The target is a DUF1653 domain-containing protein from Bacillus thuringiensis.

Target sequence: MTIYKNHKGNLYRVLQDQLDSTLRGLADKLGKAPAFTATHTETKEEIEVFATQTRLLEIPFYSVDEQHSKNGLVLYEDLEGKKWVRPYRMFHESFFKDGKFVKRYKKMKQEEMFEMMKKHPYVFKQT

Starting nanobody, numbered sequentially rather than by an antibody scheme: EVQLVESGGGQVETGGSLRLSCQASGSVEDIQLMAWFRQRPGKEREFVATIVINKGAATYGSSVKGRFTISRDNAKSTVYLQMNSLKPEDTAVYYCYAPLIFRSSWGQGTQVTVSS

Predicted structure:
């Protein structure tokens, strides 16, 4: 489980760091099925997300269709379970705020995540 | 945090054989499958083969099925691509790939050249 905290303190779980054309091609070969839709943060378009169908993986890989995979997207969810996609570059960027550069999303350290899970064991649903 | 290093490329005559290797290092416990892709001159990267690391289940591209075999040695964190009955159209840079939830990993590629 990979948890990120944005610059405002909101929590998100990353489901797939990069949805690109390579992952789409691999999903086509392994077999895939529709899983859910996710909202594109920039265009507000609802994007169909597919999951790999192989039962041999502990965690499925997710993919999107060719038209959505050219530049890579990050797939993540908020605490209410809403699914989002955001351009990879934007997810990982830093921007200028209050006289310094801050990351838009900062990966939560392992020990911090464990302490959060002890206090709030159901923050994110199991998948 | 996963690094992939390919080896085993080279020149070979039509009908010949080569064996490629891809060794993973770093957070290798995060790897569920590894794949080979190739890029032929003037073409986009295309899927060659993939293997599920824990179970050994393999899937092949149609153009290589029956001629190429993917395998793994989990003790060495290594996958192999045995390429038999090579054809000039198999000439390409071959890349190893490990899809990860965070920062999927590519090798730098190894050149395979099949002469007439």
């Amino acid at each position: 489980m990979t948890i990120y905290k944005n610059h405002k303190g909101n929590l998100y779980r990353v489901l797939q760091d990069q949805l690109d054309s390579t992952l789409r091609g691999l999903a086509d070969k392994l077999g895939k099925a529709p899983a859910f839709t996710a909202t594109h943060t920039e265009t507000k378009e609802e994007i169909e997300v597919f999951a790999t169908q192989t039962r041999l993986l502990e965690i499925p890989f997710y993919s999107v269709d060719e038209q959505h995979s050219k530049n890579g997207l990050v797939l993540y969810e908020d605490l209410e379970g809403k699914k989002w996609v955001r351009p990879y570059r934007m997810f990982h960027e830093s921007f200028f705020k209050d006289g310094k550069f801050v990351k838009r999303y900062k990966k939560m350290k392992q020990e911090e995540m464990f302490e959060m899970m002890k206090k709030h064991p159901y923050v994110f649903k199991q998948t | 945090e996963v690094q992939l290093v390919e080896s085993g490329g080279g020149q070979v005559e039509t009908g010949g054989s080569l064996r490629l290797s891809c060794q993973a290092s770093g957070s290798v416990e995060d790897i569920q499958l590894m794949a080979w892709f190739r890029q032929r001159p003037g073409k986009e990267r295309e899927f060659v083969a993939t293997i599920v690391i824990n179970k050994g289940a393999a899937t092949y591209g149609s153009s290589v099925k029956g001629r190429f075999t993917i395998s793994r040695d989990n003790a060495k964190s290594t996958v192999y691509l045995q390429m038999n009955s090579l054809k000039p159209e198999d000439t390409a840079v071959y890349y190893c790939y490990a899809p990860l939830i965070f920062r999927s990993s590519w090798g730098q590629g190894t050149q395979v050249t099949v002469s007439s």

Every structure and every effect on binding described here is computed, not measured.

## Step 1: V52F and F102P

In the binder, V52 of CDR2 rests against target L56 and L57, and F102 of CDR3 against target D17. With both edits, predicted affinity falls far below that of the parent, the best design so far. The variant has no reliable pose, so contacts cannot explain the loss. Neither edit is kept.

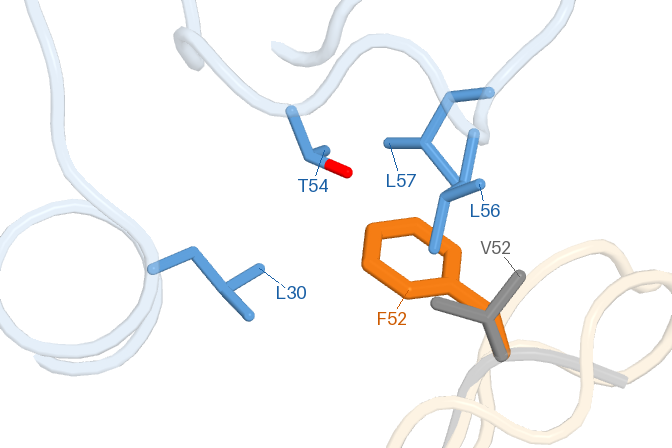
V52F laid onto the parent's pose, with the old side chain gray, the new one orange, and target L30, T54, L56 and L57 blue. The close-ups each come from a single predicted structure, whose polar contacts are dashed; the description keeps to bonds found in a majority of the models.

## Step 2: A57V, P99V and I101Y

Binder A57 in CDR2 grazes target L56. In CDR3, P99 contacts target L26, while I101 touches target I59 and shares a backbone hydrogen bond with target D17. If these edits are made, binding is likely to be better, and all three carry forward.

The pose shifts: V57 meets target L56, V99 meets target F61, and Y101 hydrogen-bonds to target E58 while still touching I59. Better hydrophobic packing may outweigh the loss of some backbone hydrogen bonds, though no single edit can be credited.

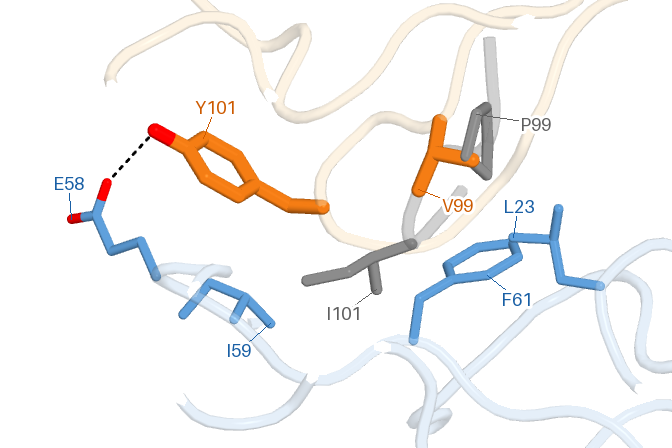
I101Y and P99V near target L23, E58, I59 and F61, with the old binder laid onto the new pose.

## Step 3: V28T, V52F and F102P

Binder V28 in CDR1 has no lasting target contact, V52 touches target L56 and L57, and the F102 backbone hydrogen-bonds to that of target D17. The takeaway: predicted binding improves, and this variant becomes the parent.

The pose moves again. The larger F52 adds target L30 and T54 to its contacts, while P102 keeps the backbone bond and touches target T2. These same two edits fared badly in step 1, so their value apparently depends on the surrounding sequence and pose.

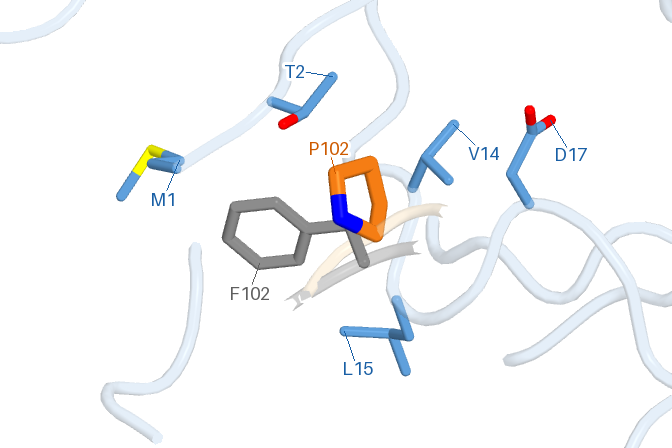
F102P beside target M1, T2, V14, L15 and D17.

## Step 4: V57I and Y97N

Binder V57 touches target L56, and Y97 in CDR3 lies across target T22, L23 and L26. Put simply, these edits are predicted to make the binder stick far less tightly, and the parent stands. No dependable pose emerges. Small, polar asparagine may fail to cover the largely nonpolar patch under the tyrosine, but V57I could also contribute.

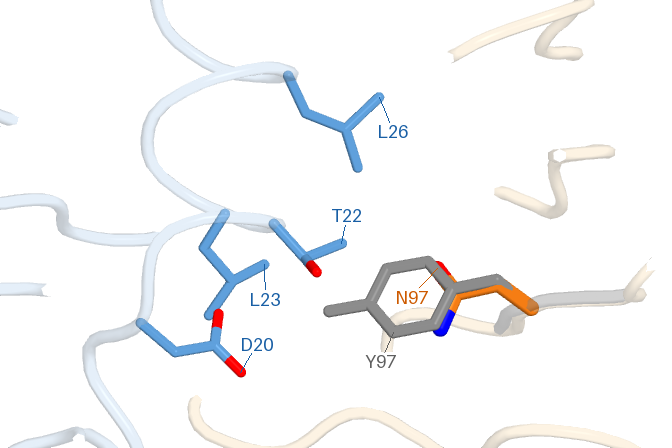
Y97N laid onto the parent's pose, near target D20, T22, L23 and L26.

## Step 5: V99I and Y101L

Binder V99 contacts target F61. Y101 now sits against target M1, T2 and L15 and hydrogen-bonds to the backbone of T2 and V14. The variant's computed affinity is much lower than the parent's, so it is set aside.

In a shifted pose, I99 still meets target F61, but L101 lies against target Q16, I59 and F61, and binder Q32 loses its hold on target I59. A leucine side chain cannot form hydrogen bonds, which plausibly accounts for part of the loss.

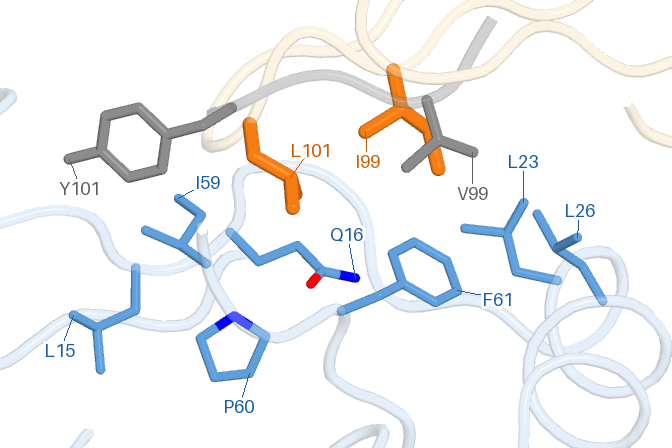
Y101L and V99I among target L15, Q16, L23, I59 and F61.

## Step 6: Y97T, Y101M and R103N

Binder Y97 covers target T22, L23 and L26, and Y101 bonds to the target backbone. R103, also in CDR3, forms a salt bridge with target D17 and a hydrogen bond with target Y88. If all three are replaced, binding is likely to be far poorer, so the parent stays. The variant cannot be placed with confidence; losing two rings and a charge pair may remove too much at once.

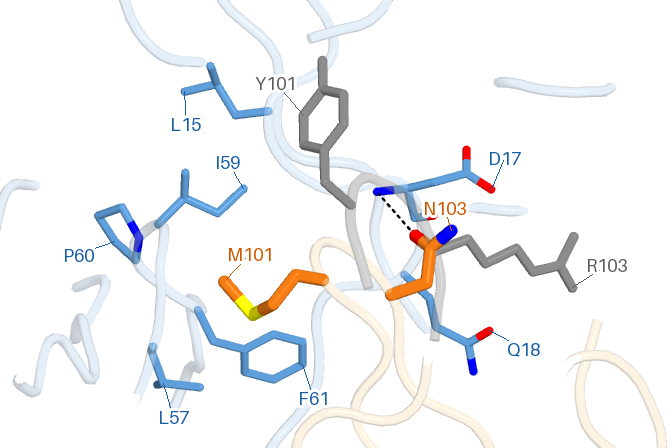
Y101M and R103N with target L15, D17, Q18, I59 and F61.

## Step 7: Y97Q, V99T and Y101A

The binder's Y97 touches the patch around target T22, V99 touches target F61, and Y101 reaches the target's N-terminus. The takeaway here is that modelled binding deteriorates sharply, and the edits are dropped. Without a trustworthy pose, we can only infer that smaller or more polar side chains leave CDR3 too little packing surface.

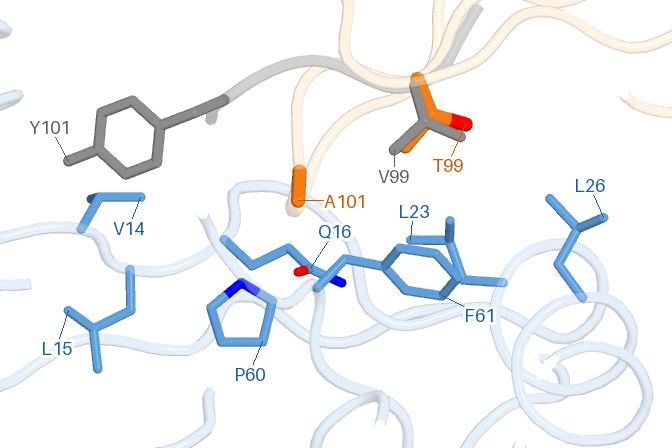
Y101A and V99T laid onto the parent's pose, near target V14, L15, L23 and F61.

## Step 8: M34V and A58T

Neither binder M34 in CDR1 nor A58 in CDR2 touches the target consistently. Put simply, the pair is expected to make the binder stick more tightly, and both edits are kept.

The new residues make no steady contact either. Elsewhere, binder F52 gains target Q53, Y101 gains target I59 and P102 packs against target D17, while binder L33, F37 and F47 lose contacts. The effect is presumably indirect, perhaps through loop positioning, but the contacts do not settle it.

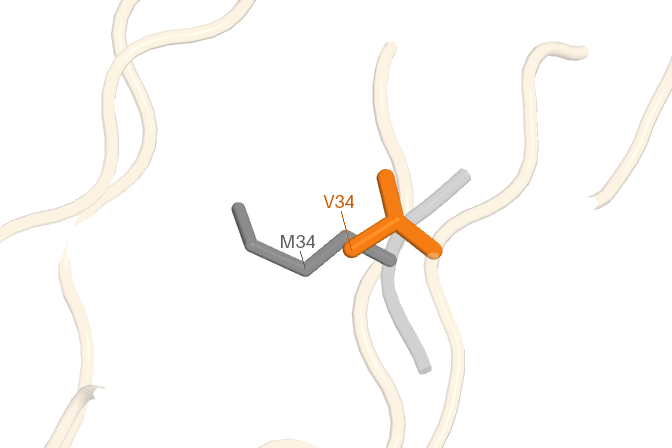
M34V, with no target residue close enough to be drawn.

## Step 9: Y97R, Y101S and R103Y

Binder Y97 rests on target T22 and L23, Y101 hydrogen-bonds to target T2 and V14, and R103 pairs with target D17. With these edits, predicted affinity decreases greatly relative to the parent, which is retained.

R97 forms a salt bridge with target D20 and hydrogen bonds with target Q18 and T22, and Y103 bonds to target Y4. S101, however, touches only target I59. The new polar contacts apparently cannot repay what the original side chains provide.

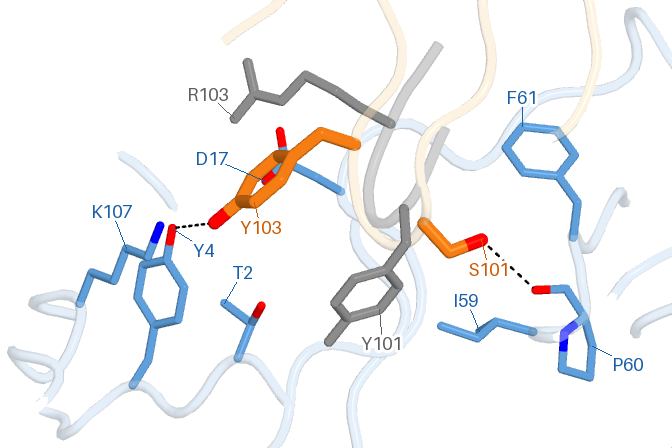
Y101S and R103Y near target T2, Y4, D17 and I59.

## Step 10: N54F, V57A and Y101F

In CDR2, binder N54 hydrogen-bonds to target E58 and V57 touches target L56; Y101 holds the target's N-terminal region. If these edits are made, binding is likely to be much poorer, and none carries forward.

F54 touches target E58 without a hydrogen bond, A57 hardly reaches target L56, and F101 retains only target I59. Phenylalanine is tyrosine without the hydroxyl, suggesting that this group holds the ring in place. The CDR2 edits may share the blame.

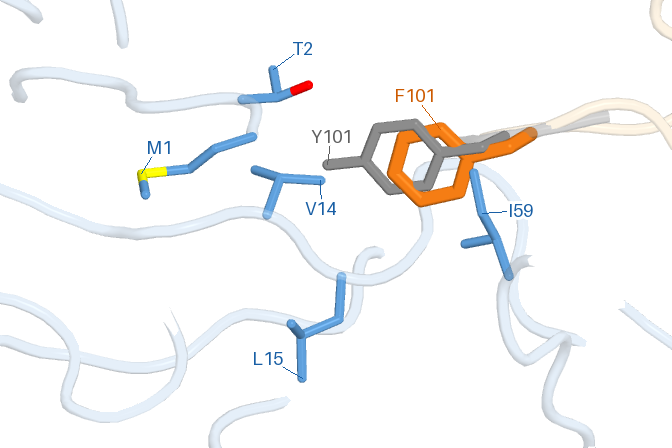
Y101F beside target M1, T2, V14, L15 and I59.

## Step 11: L33M and K55L

Binder L33 in CDR1 only brushes target L23 and L57, while K55 in CDR2 lies against target L56. The takeaway: computed binding deteriorates badly, so the parent is unchanged.

M33 packs against target L23 and L26, but L55 merely skims target R55. Binder F47 loses target L26, and F52 loses target Q53. Extra packing at one position may come at the expense of others.

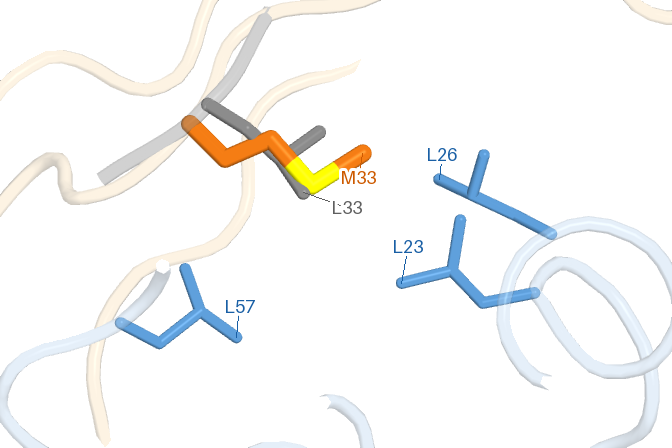
L33M near target L23, L26 and L57.

## Step 12: L33Y and Y101K

Binder L33 lightly contacts target L23 and L57, and Y101 nestles among target M1, T2, L15 and I59. In short, the edited binder is predicted to stick far less tightly and is discarded. Its pose is uncertain. Tyrosine may be too bulky at 33, and a flexible, charged lysine probably suits the mostly nonpolar surroundings of 101 poorly.

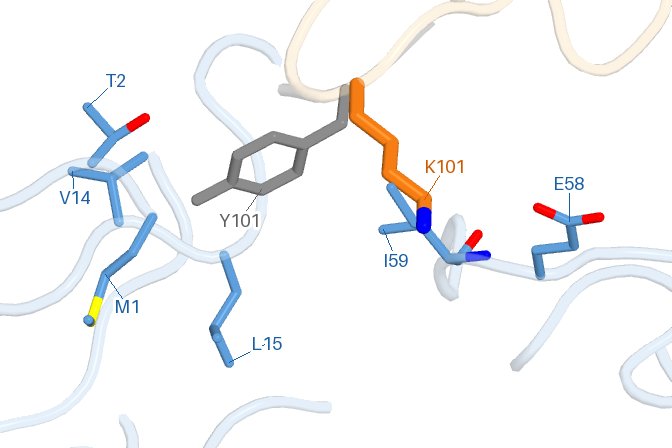
Y101K laid onto the parent's pose, near target M1, T2, V14, L15, E58 and I59.

## Step 13: Q32Y, L33R and L100F

Binder Q32 in CDR1 touches target L57 and I59 and hydrogen-bonds to the backbone of target E58 and I59. L33 grazes target L23 and L57, and L100 in CDR3 grazes target F61. This variant's modelled affinity is far below the parent's, and it is not kept. No convincing pose is found. Losing the glutamine's bonds, placing a charge among leucines and crowding the interface are all possible causes.

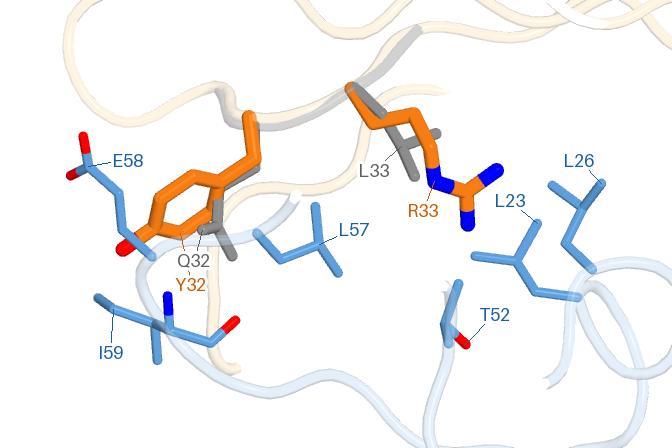
Q32Y and L33R laid onto the parent's pose, near target L23, L26, L57, E58 and I59.

## Step 14: Q32R, Y97G and P102A

Binder Q32 bonds to the backbone of target E58 and I59, Y97 covers target T22 and L23, and P102 sits against target D17. With these edits, binding is likely to be far weaker, so the parent remains. The pose is unresolved. Arginine may not reproduce the amide's hydrogen bonds, while glycine and alanine could strip packing from CDR3 and loosen it.

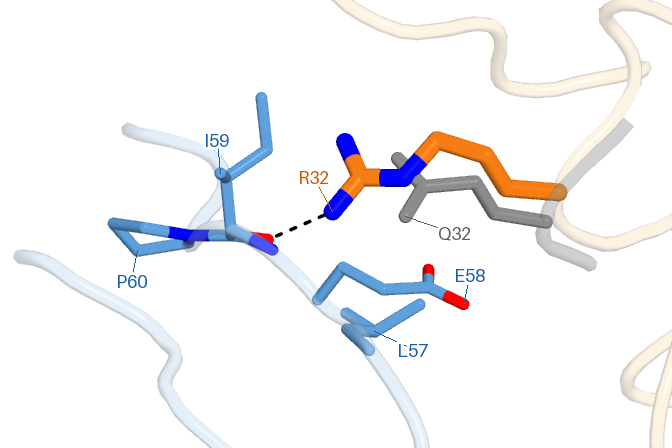
Q32R beside target L57, E58, I59 and P60.

## Step 15: F52I, V99G and P102Y

Binder F52 spans target Q53, L56 and L57, V99 meets target F61, and P102 shares a backbone hydrogen bond with target D17. The takeaway is a steep decline in predicted binding, and the edits are left behind. There is no reliable pose to inspect, but shrinking two hydrophobic side chains and removing proline's rigidity could each be costly.

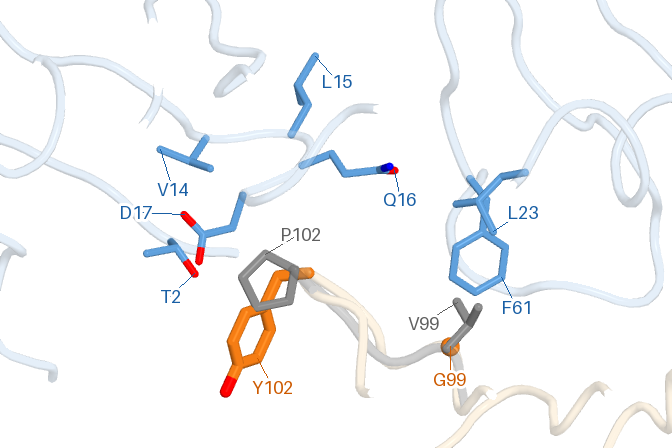
P102Y and V99G with target T2, V14, L15, D17 and F61.

## Step 16: L33V and V99T

Binder L33 is in marginal contact with target L23 and L57, and V99 rests on target F61. Put simply, these edits are expected to make the binder stick much less tightly, and neither is adopted.

V33 packs against target L57 and T99 still meets target F61, while binder F47 loses target L26. Such modest changes hardly explain so large a drop. Threonine resembles valine in shape, but its hydroxyl may be unfavorable against a nonpolar surface.

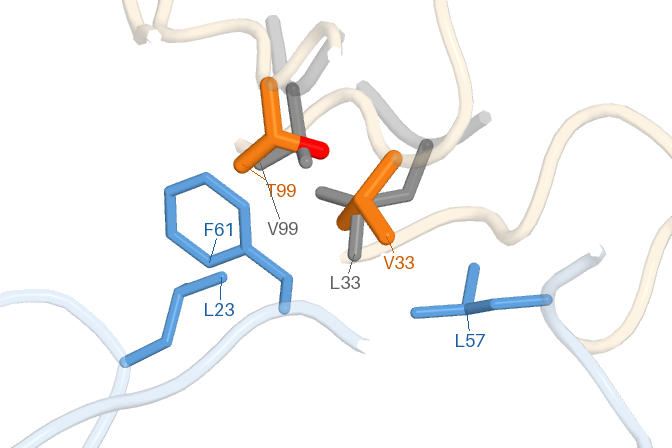
V99T and L33V near target L23, L57 and F61.

## What this target wants from a binder

The best design comes from step 8 and is predicted to bind far better than the start. It carries V28T, M34V, V52F, A57V, A58T, P99V, I101Y and F102P.

Final sequence: EVQLVESGGGQVETGGSLRLSCQASGSTEDIQLVAWFRQRPGKEREFVATIFINKGVTTYGSSVKGRFTISRDNAKSTVYLQMNSLKPEDTAVYYCYAVLYPRSSWGQGTQVTVSS

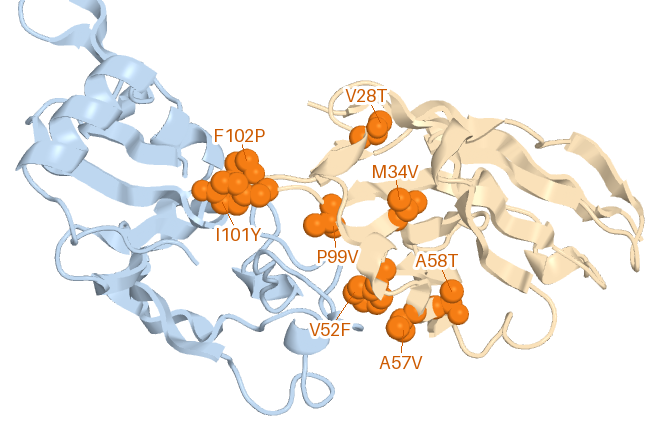
The final complex, with the target pale blue, the binder pale orange and the side chains that differ from the start as orange spheres.

The predictions favor hydrophobic packing held in place by hydrogen bonds to the target backbone. In CDR3, that means tyrosine at 101, whose ring packs near the target's N-terminus and whose hydroxyl can bond to target T2 and V14. Binder Y97 covers target T22 and L23, a small nonpolar V99 meets target F61, and P102 and a positive R103 engage target D17.

In CDR1, the favored design keeps the Q32 amide against the backbone of target E58 and I59. In CDR2, aromatic F52, nonpolar V57 and the long chain of K55 gather around target L56, and polar N54 bonds to target E58. Binder F47 and T50 cover target L26, while framework F37 and W106 flank target T22.

The predictions disfavor every variant that replaces binder Q32, L33, Y97, V99 or Y101, even conservatively, although these edits always come in groups and none is tested alone. They also suggest that positions without direct contact are worth exploring, that edits deserve another try after the pose shifts, and that new contacts may not make up for displaced ones.